# A nanobody against an archaeal nucleotide pyrophosphohydrolase

Target, a nucleotide pyrophosphohydrolase from Archaea: MEIRDAQRKIEAFCKERTWDEFRPSLVYVHLMEEISEIGEEILFEEGYKKEGAGHERSNPDVSREFAQTFSLLLQLASHFDVDLDDALARELDVMRERFPPERWQ

Starting nanobody, numbered sequentially rather than by an antibody scheme: QVQLQESGGGLVQAGGSLRLSCKASGITFSKRVTTWYRQAPGKERELVALILRAGVTYTVDSVKGRFTISRDNVQNTVYLEMNNLKPEDTAVYYCNAPRGLFSEGYWGQGTQVTVSS

All structures came from modelling, and every effect on binding was predicted from those models rather than measured.

## Contacts around target F22

In step 1, R32→Y/Y58→E, placed in the starting design, left predicted binding about where it was. In CDR1, R32 had formed a salt bridge with target E56, which tyrosine only grazed. In CDR2, glutamate kept the packing of Y58 against target F22 and L26, and added a salt bridge and a hydrogen bond to target R23. The gain and loss may have cancelled. The starting design remained the template, the best design so far.

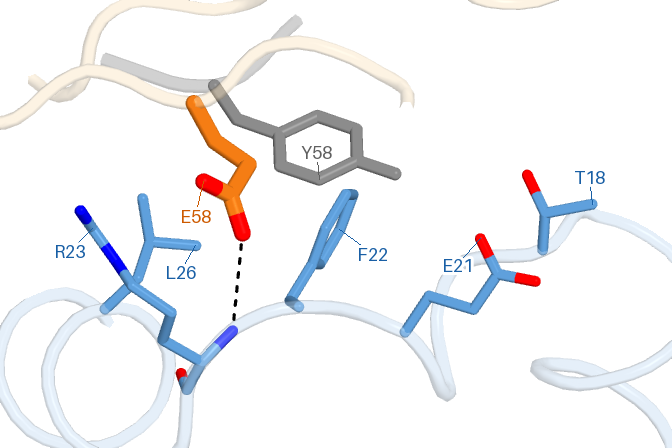
Y58→E with target T18, E21, F22, R23 and L26, showing the old side chain in gray, the new one in orange and target residues in blue. Dashes in these pictures mark polar contacts in a single prediction; the description keeps to bonds found in a majority of the models.

Step 2 made L101→I in CDR3, and the modelled interaction was essentially undisturbed. Both isomers lay against target W19, F22 and H30 and hydrogen-bonded to H30 through the backbone. Isoleucine also reached target L72, while binder R99 lost its salt bridge to target E37. Rearranging a hydrophobic side chain of the same size seemed to offer little, and leucine stayed.

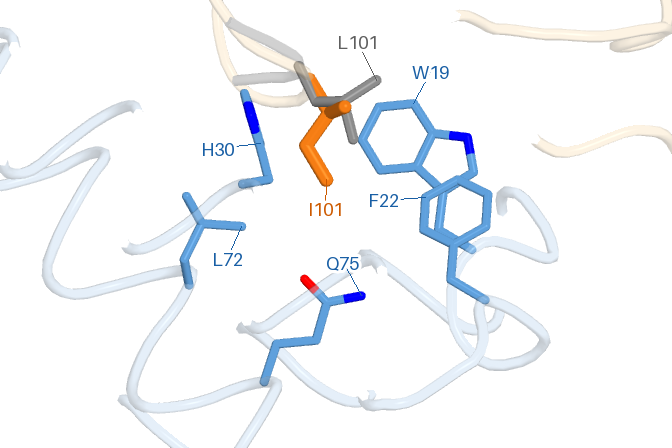
L101→I with target W19, F22, H30, L72 and Q75.

With I27→K/G100→L in step 3, predicted binding went down sharply. I27 in CDR1 had no stable contact with the target, and G100 in CDR3 only brushed target H30 and E34. The variant could not be placed reliably. Leucine may have crowded the interface or restricted a turn that needed glycine, although lysine could also have disturbed CDR1. Neither was kept.

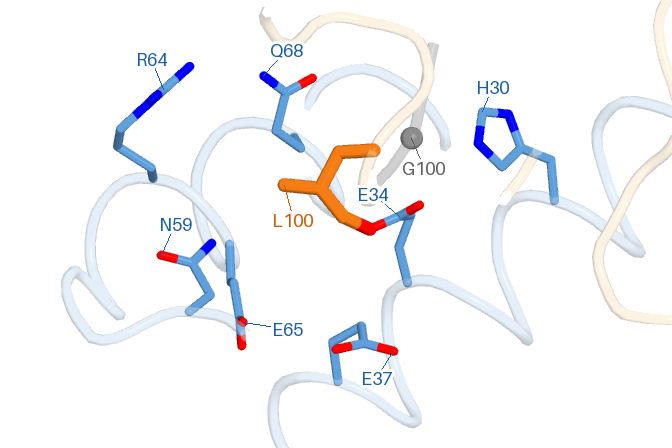
G100→L with target H30, E34, E37, N59, R64, E65 and Q68.

Step 4, V56→L/F102→Y, gave what was probably a better binder by prediction. In CDR2, leucine covered target L26 and V29 as valine had. In CDR3, tyrosine retained the ring contacts with target F13, W19, S71 and L72, exchanged C14 for Q68, and hydrogen-bonded to Q75. Binder L50 and L52 gained contacts with target L26 and E33, respectively, while R99 lost its bridge to target E37. A hydroxyl plausibly suited this hydrophobic pocket with its polar glutamines, but the two mutations were not separated. The pair entered the template.

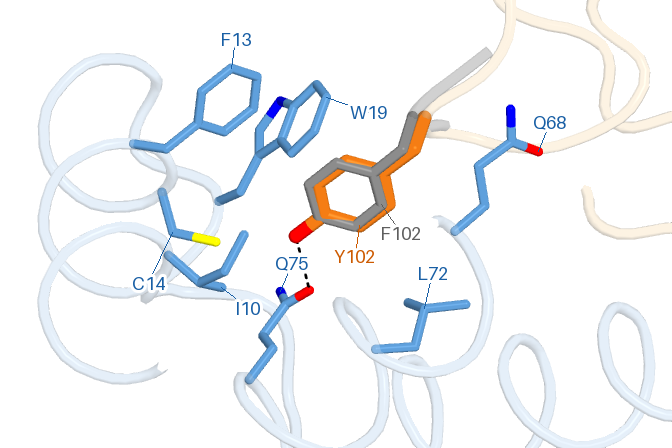
F102→Y with target I10, F13, C14, W19, Q68, L72 and Q75.

## CDR3 and the surface around target H30

Under S103→G in step 5, predicted binding was much worse. This CDR3 serine had made only marginal contact with target Q68, yet no dependable complex emerged without it. So small a contact did not explain the loss. Glycine may have loosened the loop that presented binder residues 101 and 102. Serine was retained.

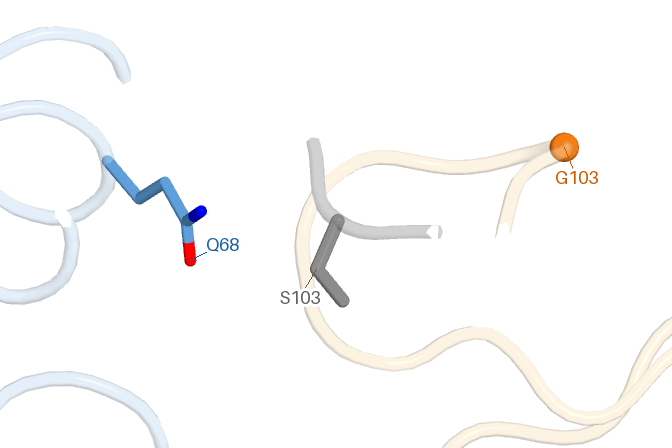
S103→G, laid onto the earlier design's pose, with target Q68.

In step 6, the computed effect of V33→Y on binding was a reduction relative to the template. The CDR1 valine had lightly touched target H30 and E33. Tyrosine rested against H30, but binder L52 lost its contact with target E33. The larger ring may have made its own contact at the expense of the neighbouring CDR2, and it was not adopted.

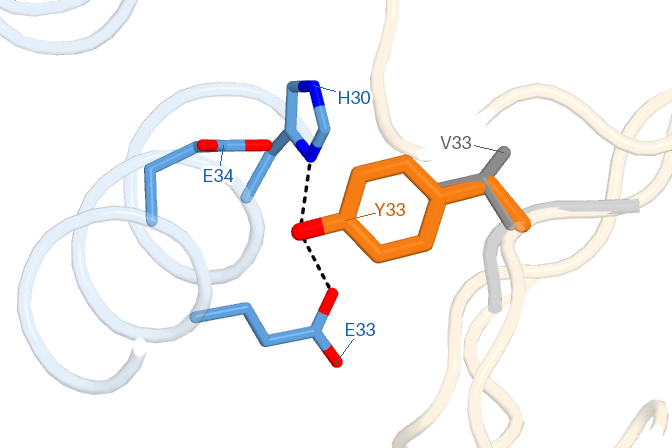
V33→Y with target H30, E33 and E34.

Step 7 placed L50→F/Y102→V in the template, which shifted predicted binding very unfavorably. L50 in CDR2 had sat against target F22 and L26, and Y102 had occupied the pocket beside target F13 and W19. The variant had no credible docked position. Valine was probably too short to fill that pocket and could not hydrogen-bond to target Q75 through its side chain, while phenylalanine may have overfilled the other site. Both were discarded.

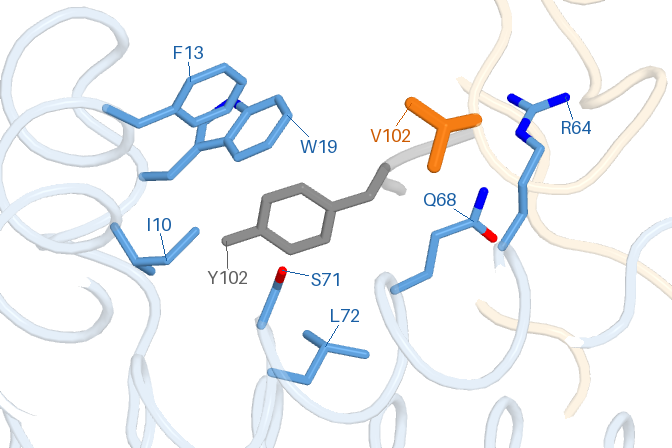
Y102→V, laid onto the earlier design's pose, with target I10, F13, W19, R64, Q68, S71 and L72.

Owing to L101→W in step 8, the modelled interaction was reinforced. Tryptophan preserved the leucine's contacts with target W19, F22 and H30, including the backbone hydrogen bond, and extended to L26, V27 and L72. It also hydrogen-bonded to target Q75, and binder R99 regained its salt bridge with target E37. The indole apparently filled space that leucine had left open, while supplying an NH donor for the glutamine. This single mutation was carried forward.

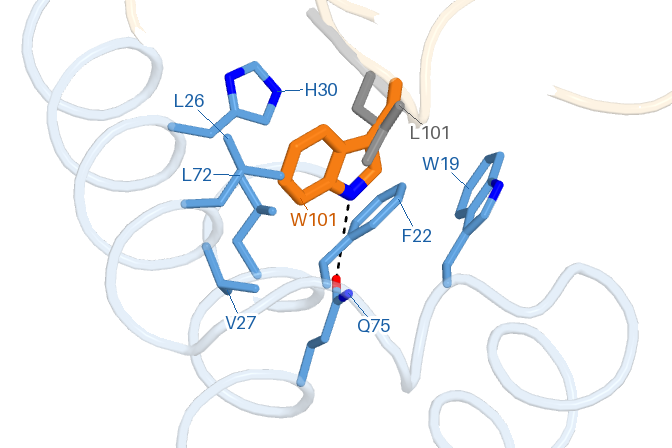
L101→W with target W19, F22, L26, V27, H30, L72 and Q75.

## The target's acidic patch and adjoining hydrophobic face

When R53→D/L56→W/R99→Y/G100→Y was made in step 9, predicted binding dropped steeply. R53 in CDR2 had formed salt bridges with target E33, E34 and E37, and R99 in CDR3 had bridged to E37. The variant removed both positive charges and put an aspartate where the glutamates would be expected to repel it. It also added bulk at binder positions 56 and 100. No reliable pose was found, so the contributions could not be separated, and the template stood.

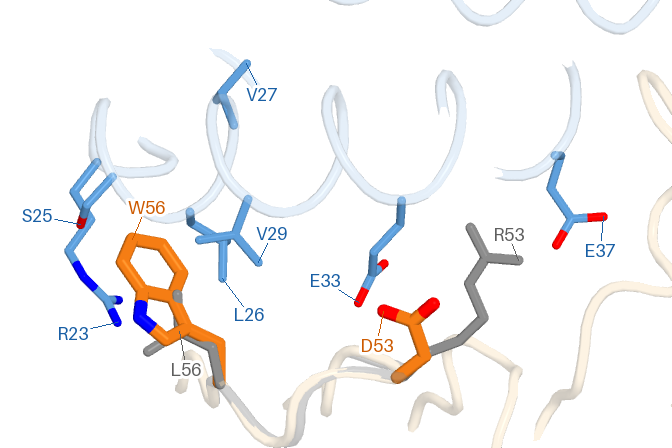
R53→D and L56→W, laid onto the earlier design's pose, with target R23, S25, L26, V27, V29, E33 and E37.

Step 10, K31→R/R32→Y/R53→K/Y58→H, was assessed in the models as probably a better binder. K31 in CDR1 had lacked a persistent contact, whereas arginine formed salt bridges with target E40 and E56. R32 had by then no lasting contact either, and tyrosine merely skimmed target E56. K53 gave up the salt bridge to target E33 but kept those to E34 and E37, along with a backbone hydrogen bond to E33. H58 covered target F22 and L26 as tyrosine had, and binder S103 gained a hydrogen bond to target Q68. Wider pairing with the acidic surface was a plausible cause, though no mutation was tested alone. All four joined the template.

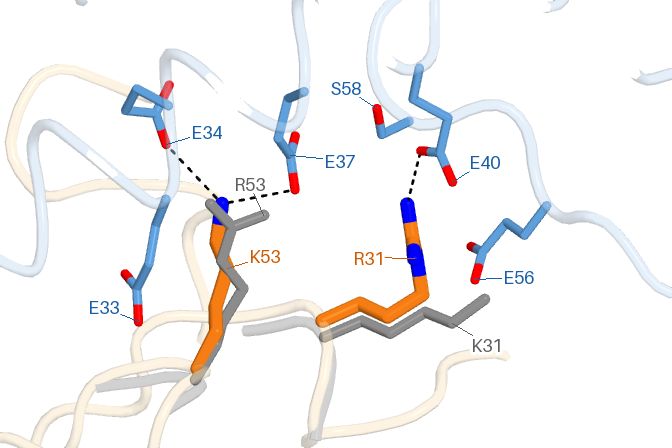
R53→K and K31→R with target E33, E34, E37, E40, E56 and S58.

Under W101→I in step 11, computed binding was worse. Isoleucine still touched target W19, F22, H30 and L72, but lost L26, V27 and Q75, including the hydrogen bond to Q75. Binder L52 also lost contact with target E33. Together with steps 2 and 8, this suggested that the site accepted a medium-sized aliphatic residue but was better filled by tryptophan, which stayed.

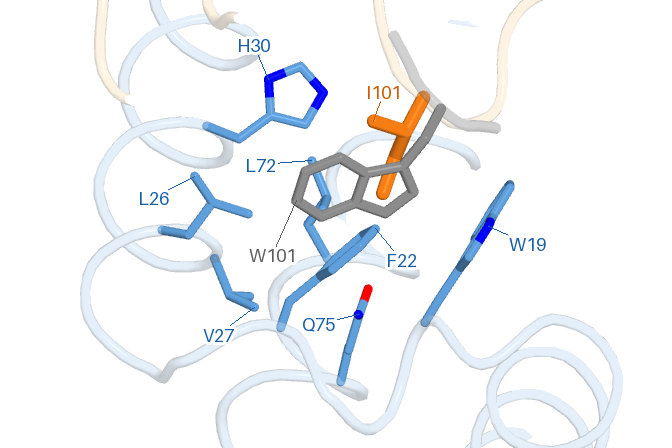
W101→I with target W19, F22, L26, V27, H30, L72 and Q75.

The predicted effect of R31→K/L50→M/L52→R/S103→Y in step 12 was a large reduction in binding. The nanobody adopted a different pose. Y103 lay against target W19, F22, L26, H30 and Q75, where W101 had been. M50 moved to target Y28 and M32, and K31 bridged only to target E56. R52 scarcely reached target S36, whereas L52 in CDR2 had covered target L26, V29, H30 and E33. A charge on that largely hydrophobic patch and a competing ring in CDR3 may both have driven the shift. The variant was set aside.

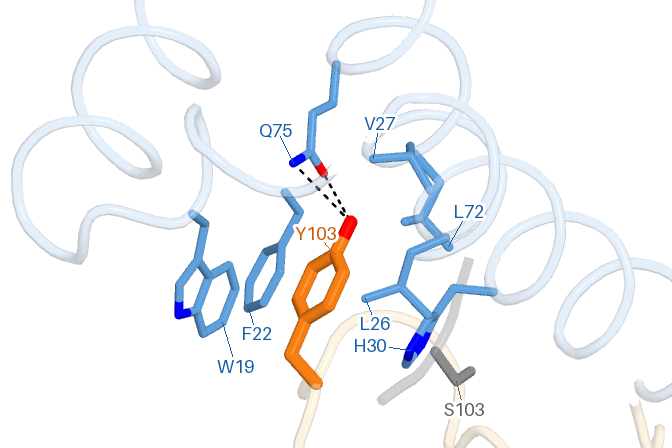
S103→Y, with the old binder laid onto the new pose, beside target W19, F22, L26, V27, H30, L72 and Q75.

In step 13, L56→M left predicted binding roughly level with the template. Methionine kept the contacts with target L26 and V29 and added S25. Valine, leucine and methionine had all reached the same two hydrophobic residues, suggesting some latitude in side-chain shape here. Leucine remained.

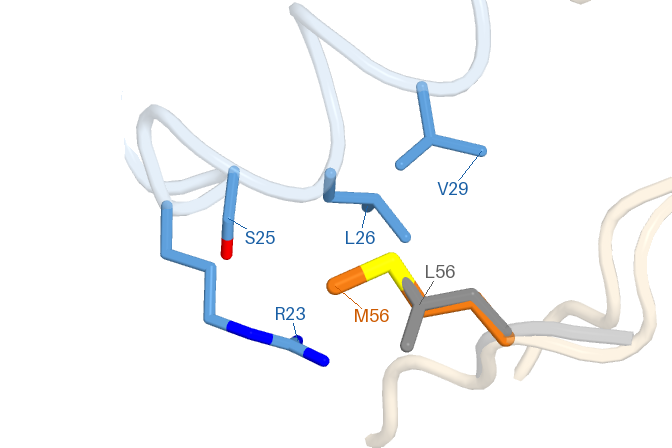
L56→M with target R23, S25, L26 and V29.

## The CDR2 face and the CDR3 pocket

With Y32→Q/L50→Y/L52→R/G100→D in step 14, the modelled interaction was severely undermined. Y32 and G100 had made only glancing contacts, but L50 and L52 had together covered target F22, L26, V29, H30 and E33. The variant did not settle into a trustworthy pose. Tyrosine and arginine probably fitted the leucines' sites poorly, and aspartate at position 100 could have been repelled by target E34. None was carried forward.

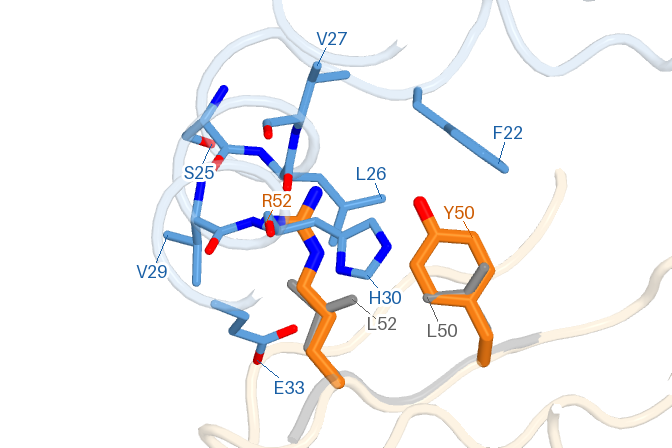
L52→R and L50→Y, laid onto the earlier design's pose, with target F22, S25, L26, V27, V29, H30 and E33.

On making Y32→R/L52→F/W101→Y/Y102→R in step 15, predicted binding fell heavily. The complex could not be modelled with confidence. Arginine at position 32 had been tolerated in earlier templates, which made the other mutations likelier causes. They enlarged a central CDR2 residue, shrank the ring at 101, and replaced the ring that had lain against target F13, W19 and L72 with a charged group. The template was unchanged.

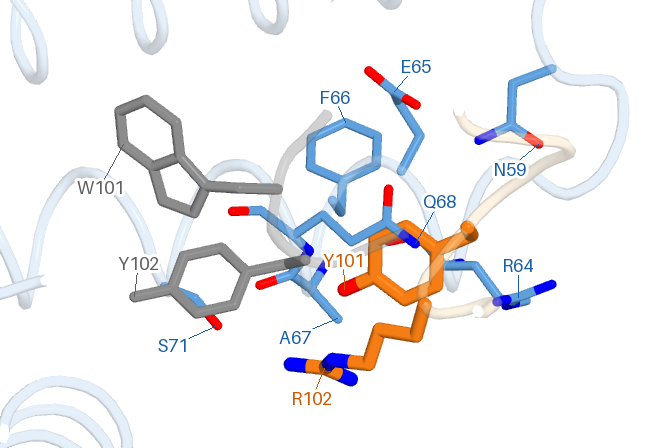
Y102→R and W101→Y, laid onto the earlier design's pose, with target N59, R64, E65, F66, A67, Q68 and S71.

Step 16, Y102→H, yielded what was probably a far worse binder by prediction. Histidine touched only target W19, losing the contacts with F13, Q68, S71 and L72 and the hydrogen bond to Q75. Binder S103 lost its hydrogen bond to target Q68, and binder E104 its salt bridge to target R64. Since phenylalanine had occupied this pocket without a hydroxyl, the loss probably reflected the smaller, more polar ring more than the missing bond to Q75. Tyrosine was kept.

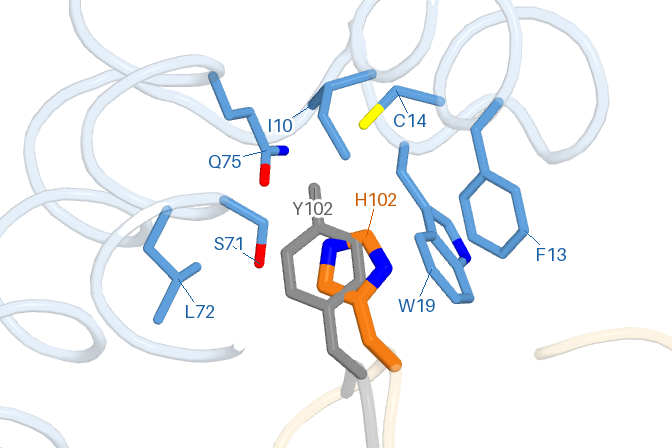
Y102→H with target I10, F13, C14, W19, S71, L72 and Q75.

Under Y32→D/L52→F/K53→T/S103→D in step 17, predicted binding was far worse. No convincing pose remained. Threonine could not replace the salt bridges from K53 to target E34 and E37, and the two aspartates added negative charge against an acidic target, one where Y32 had grazed target E56. Phenylalanine may also have crowded target L26, V29 and H30. Any of these could have contributed, and none was retained.

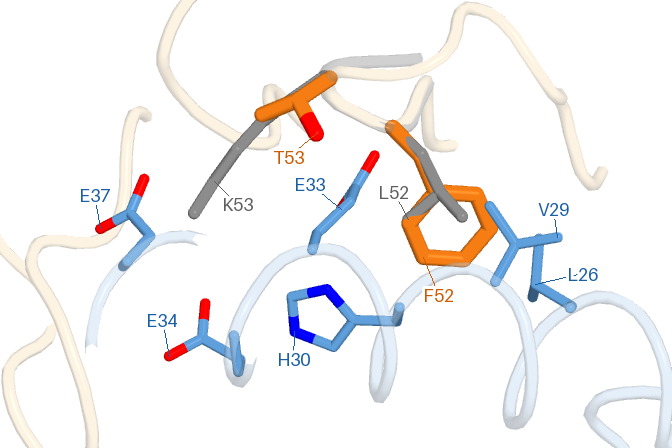
L52→F and K53→T, laid onto the earlier design's pose, with target L26, V29, H30, E33, E34 and E37.

In step 18, the computed effect of L52→N/A54→V/Y102→E/E104→R was a major reduction in binding. The variant's placement was uncertain. Asparagine and glutamate put polar groups at two positions that had supplied hydrophobic packing. E104 in CDR3 had paired with target R64, which would be expected to repel arginine. Valine added bulk where the backbone of A54 in CDR2 had hydrogen-bonded to target E33. The individual effects were unresolved, and the set was dropped.

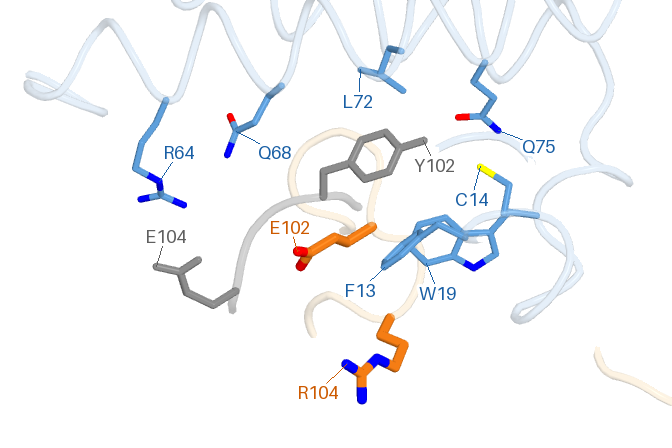
Y102→E and E104→R with target F13, C14, W19, R64, Q68, L72 and Q75.

Step 19 introduced L50→S/L52→I/K53→Y/R99→K, which moved predicted binding strongly in the unfavorable direction. The models gave no secure binding mode. Serine offered little surface to target F22 and L26, isoleucine altered the shape at position 52, and tyrosine removed the charge facing target E34 and E37. Lysine kept the charge of R99 but may not have reproduced its bridges to target E37 and E56 or its hydrogen bond to the backbone of target S58. The template was retained.

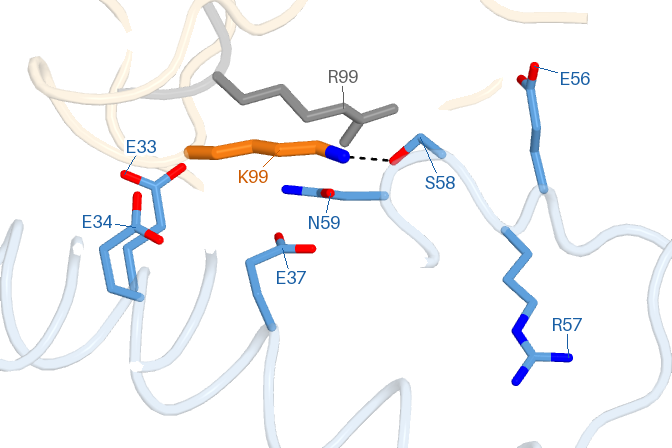
R99→K with target E33, E34, E37, E56, R57, S58 and N59.

## The interface as a whole

The best design was the template from step 10, carrying K31→R/R32→Y/R53→K/V56→L/Y58→H/L101→W/F102→Y. Its interface was modelled with confidence, and its predicted binding was far better than that of the starting nanobody.

Final sequence: QVQLQESGGGLVQAGGSLRLSCKASGITFSRYVTTWYRQAPGKERELVALILKAGLTHTVDSVKGRFTISRDNVQNTVYLEMNNLKPEDTAVYYCNAPRGWYSEGYWGQGTQVTVSS

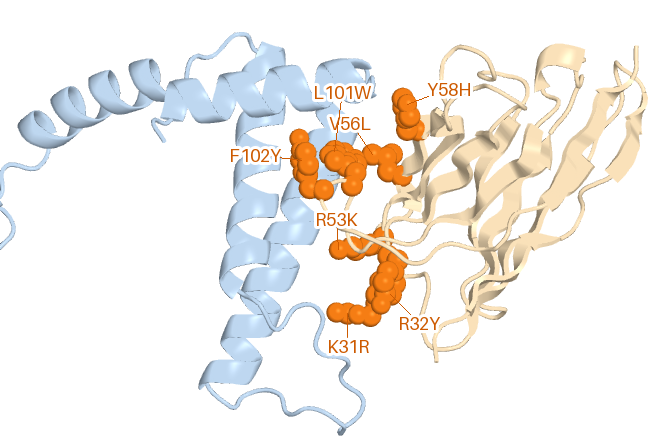
The final complex, with the target in pale blue, the binder in pale orange and side chains that differ from the start as orange spheres.

The predictions favored two large aromatic residues in CDR3, the preference best supported by single mutations. Tryptophan at 101 spanned the surface from target W19 and F22 to H30 and L72, and tyrosine at 102 filled the pocket beside target F13. Both hydrogen-bonded to target Q75. Serine was preferred to glycine at 103, and the favored designs kept E104 opposite target R64.

They also favored a hydrophobic CDR2 face over target F22, L26 and V29, with leucines at 50 and 52, leucine or methionine at 56, and a ring at 58 in the best design. Positive side chains at 31, 53 and 99 met target E34, E37, E40 and E56, while the backbone at 53 and 54 hydrogen-bonded to target E33.

The clearest changes to avoid were a smaller side chain at 101, histidine at 102, glycine at 103 and tyrosine at 33. On weaker evidence, from combined mutations only, the predictions also disfavored non-aromatic residues at 102, replacing L50, L52 or G100, removing the positive charge at 53, and adding negative charge opposite the target's glutamates.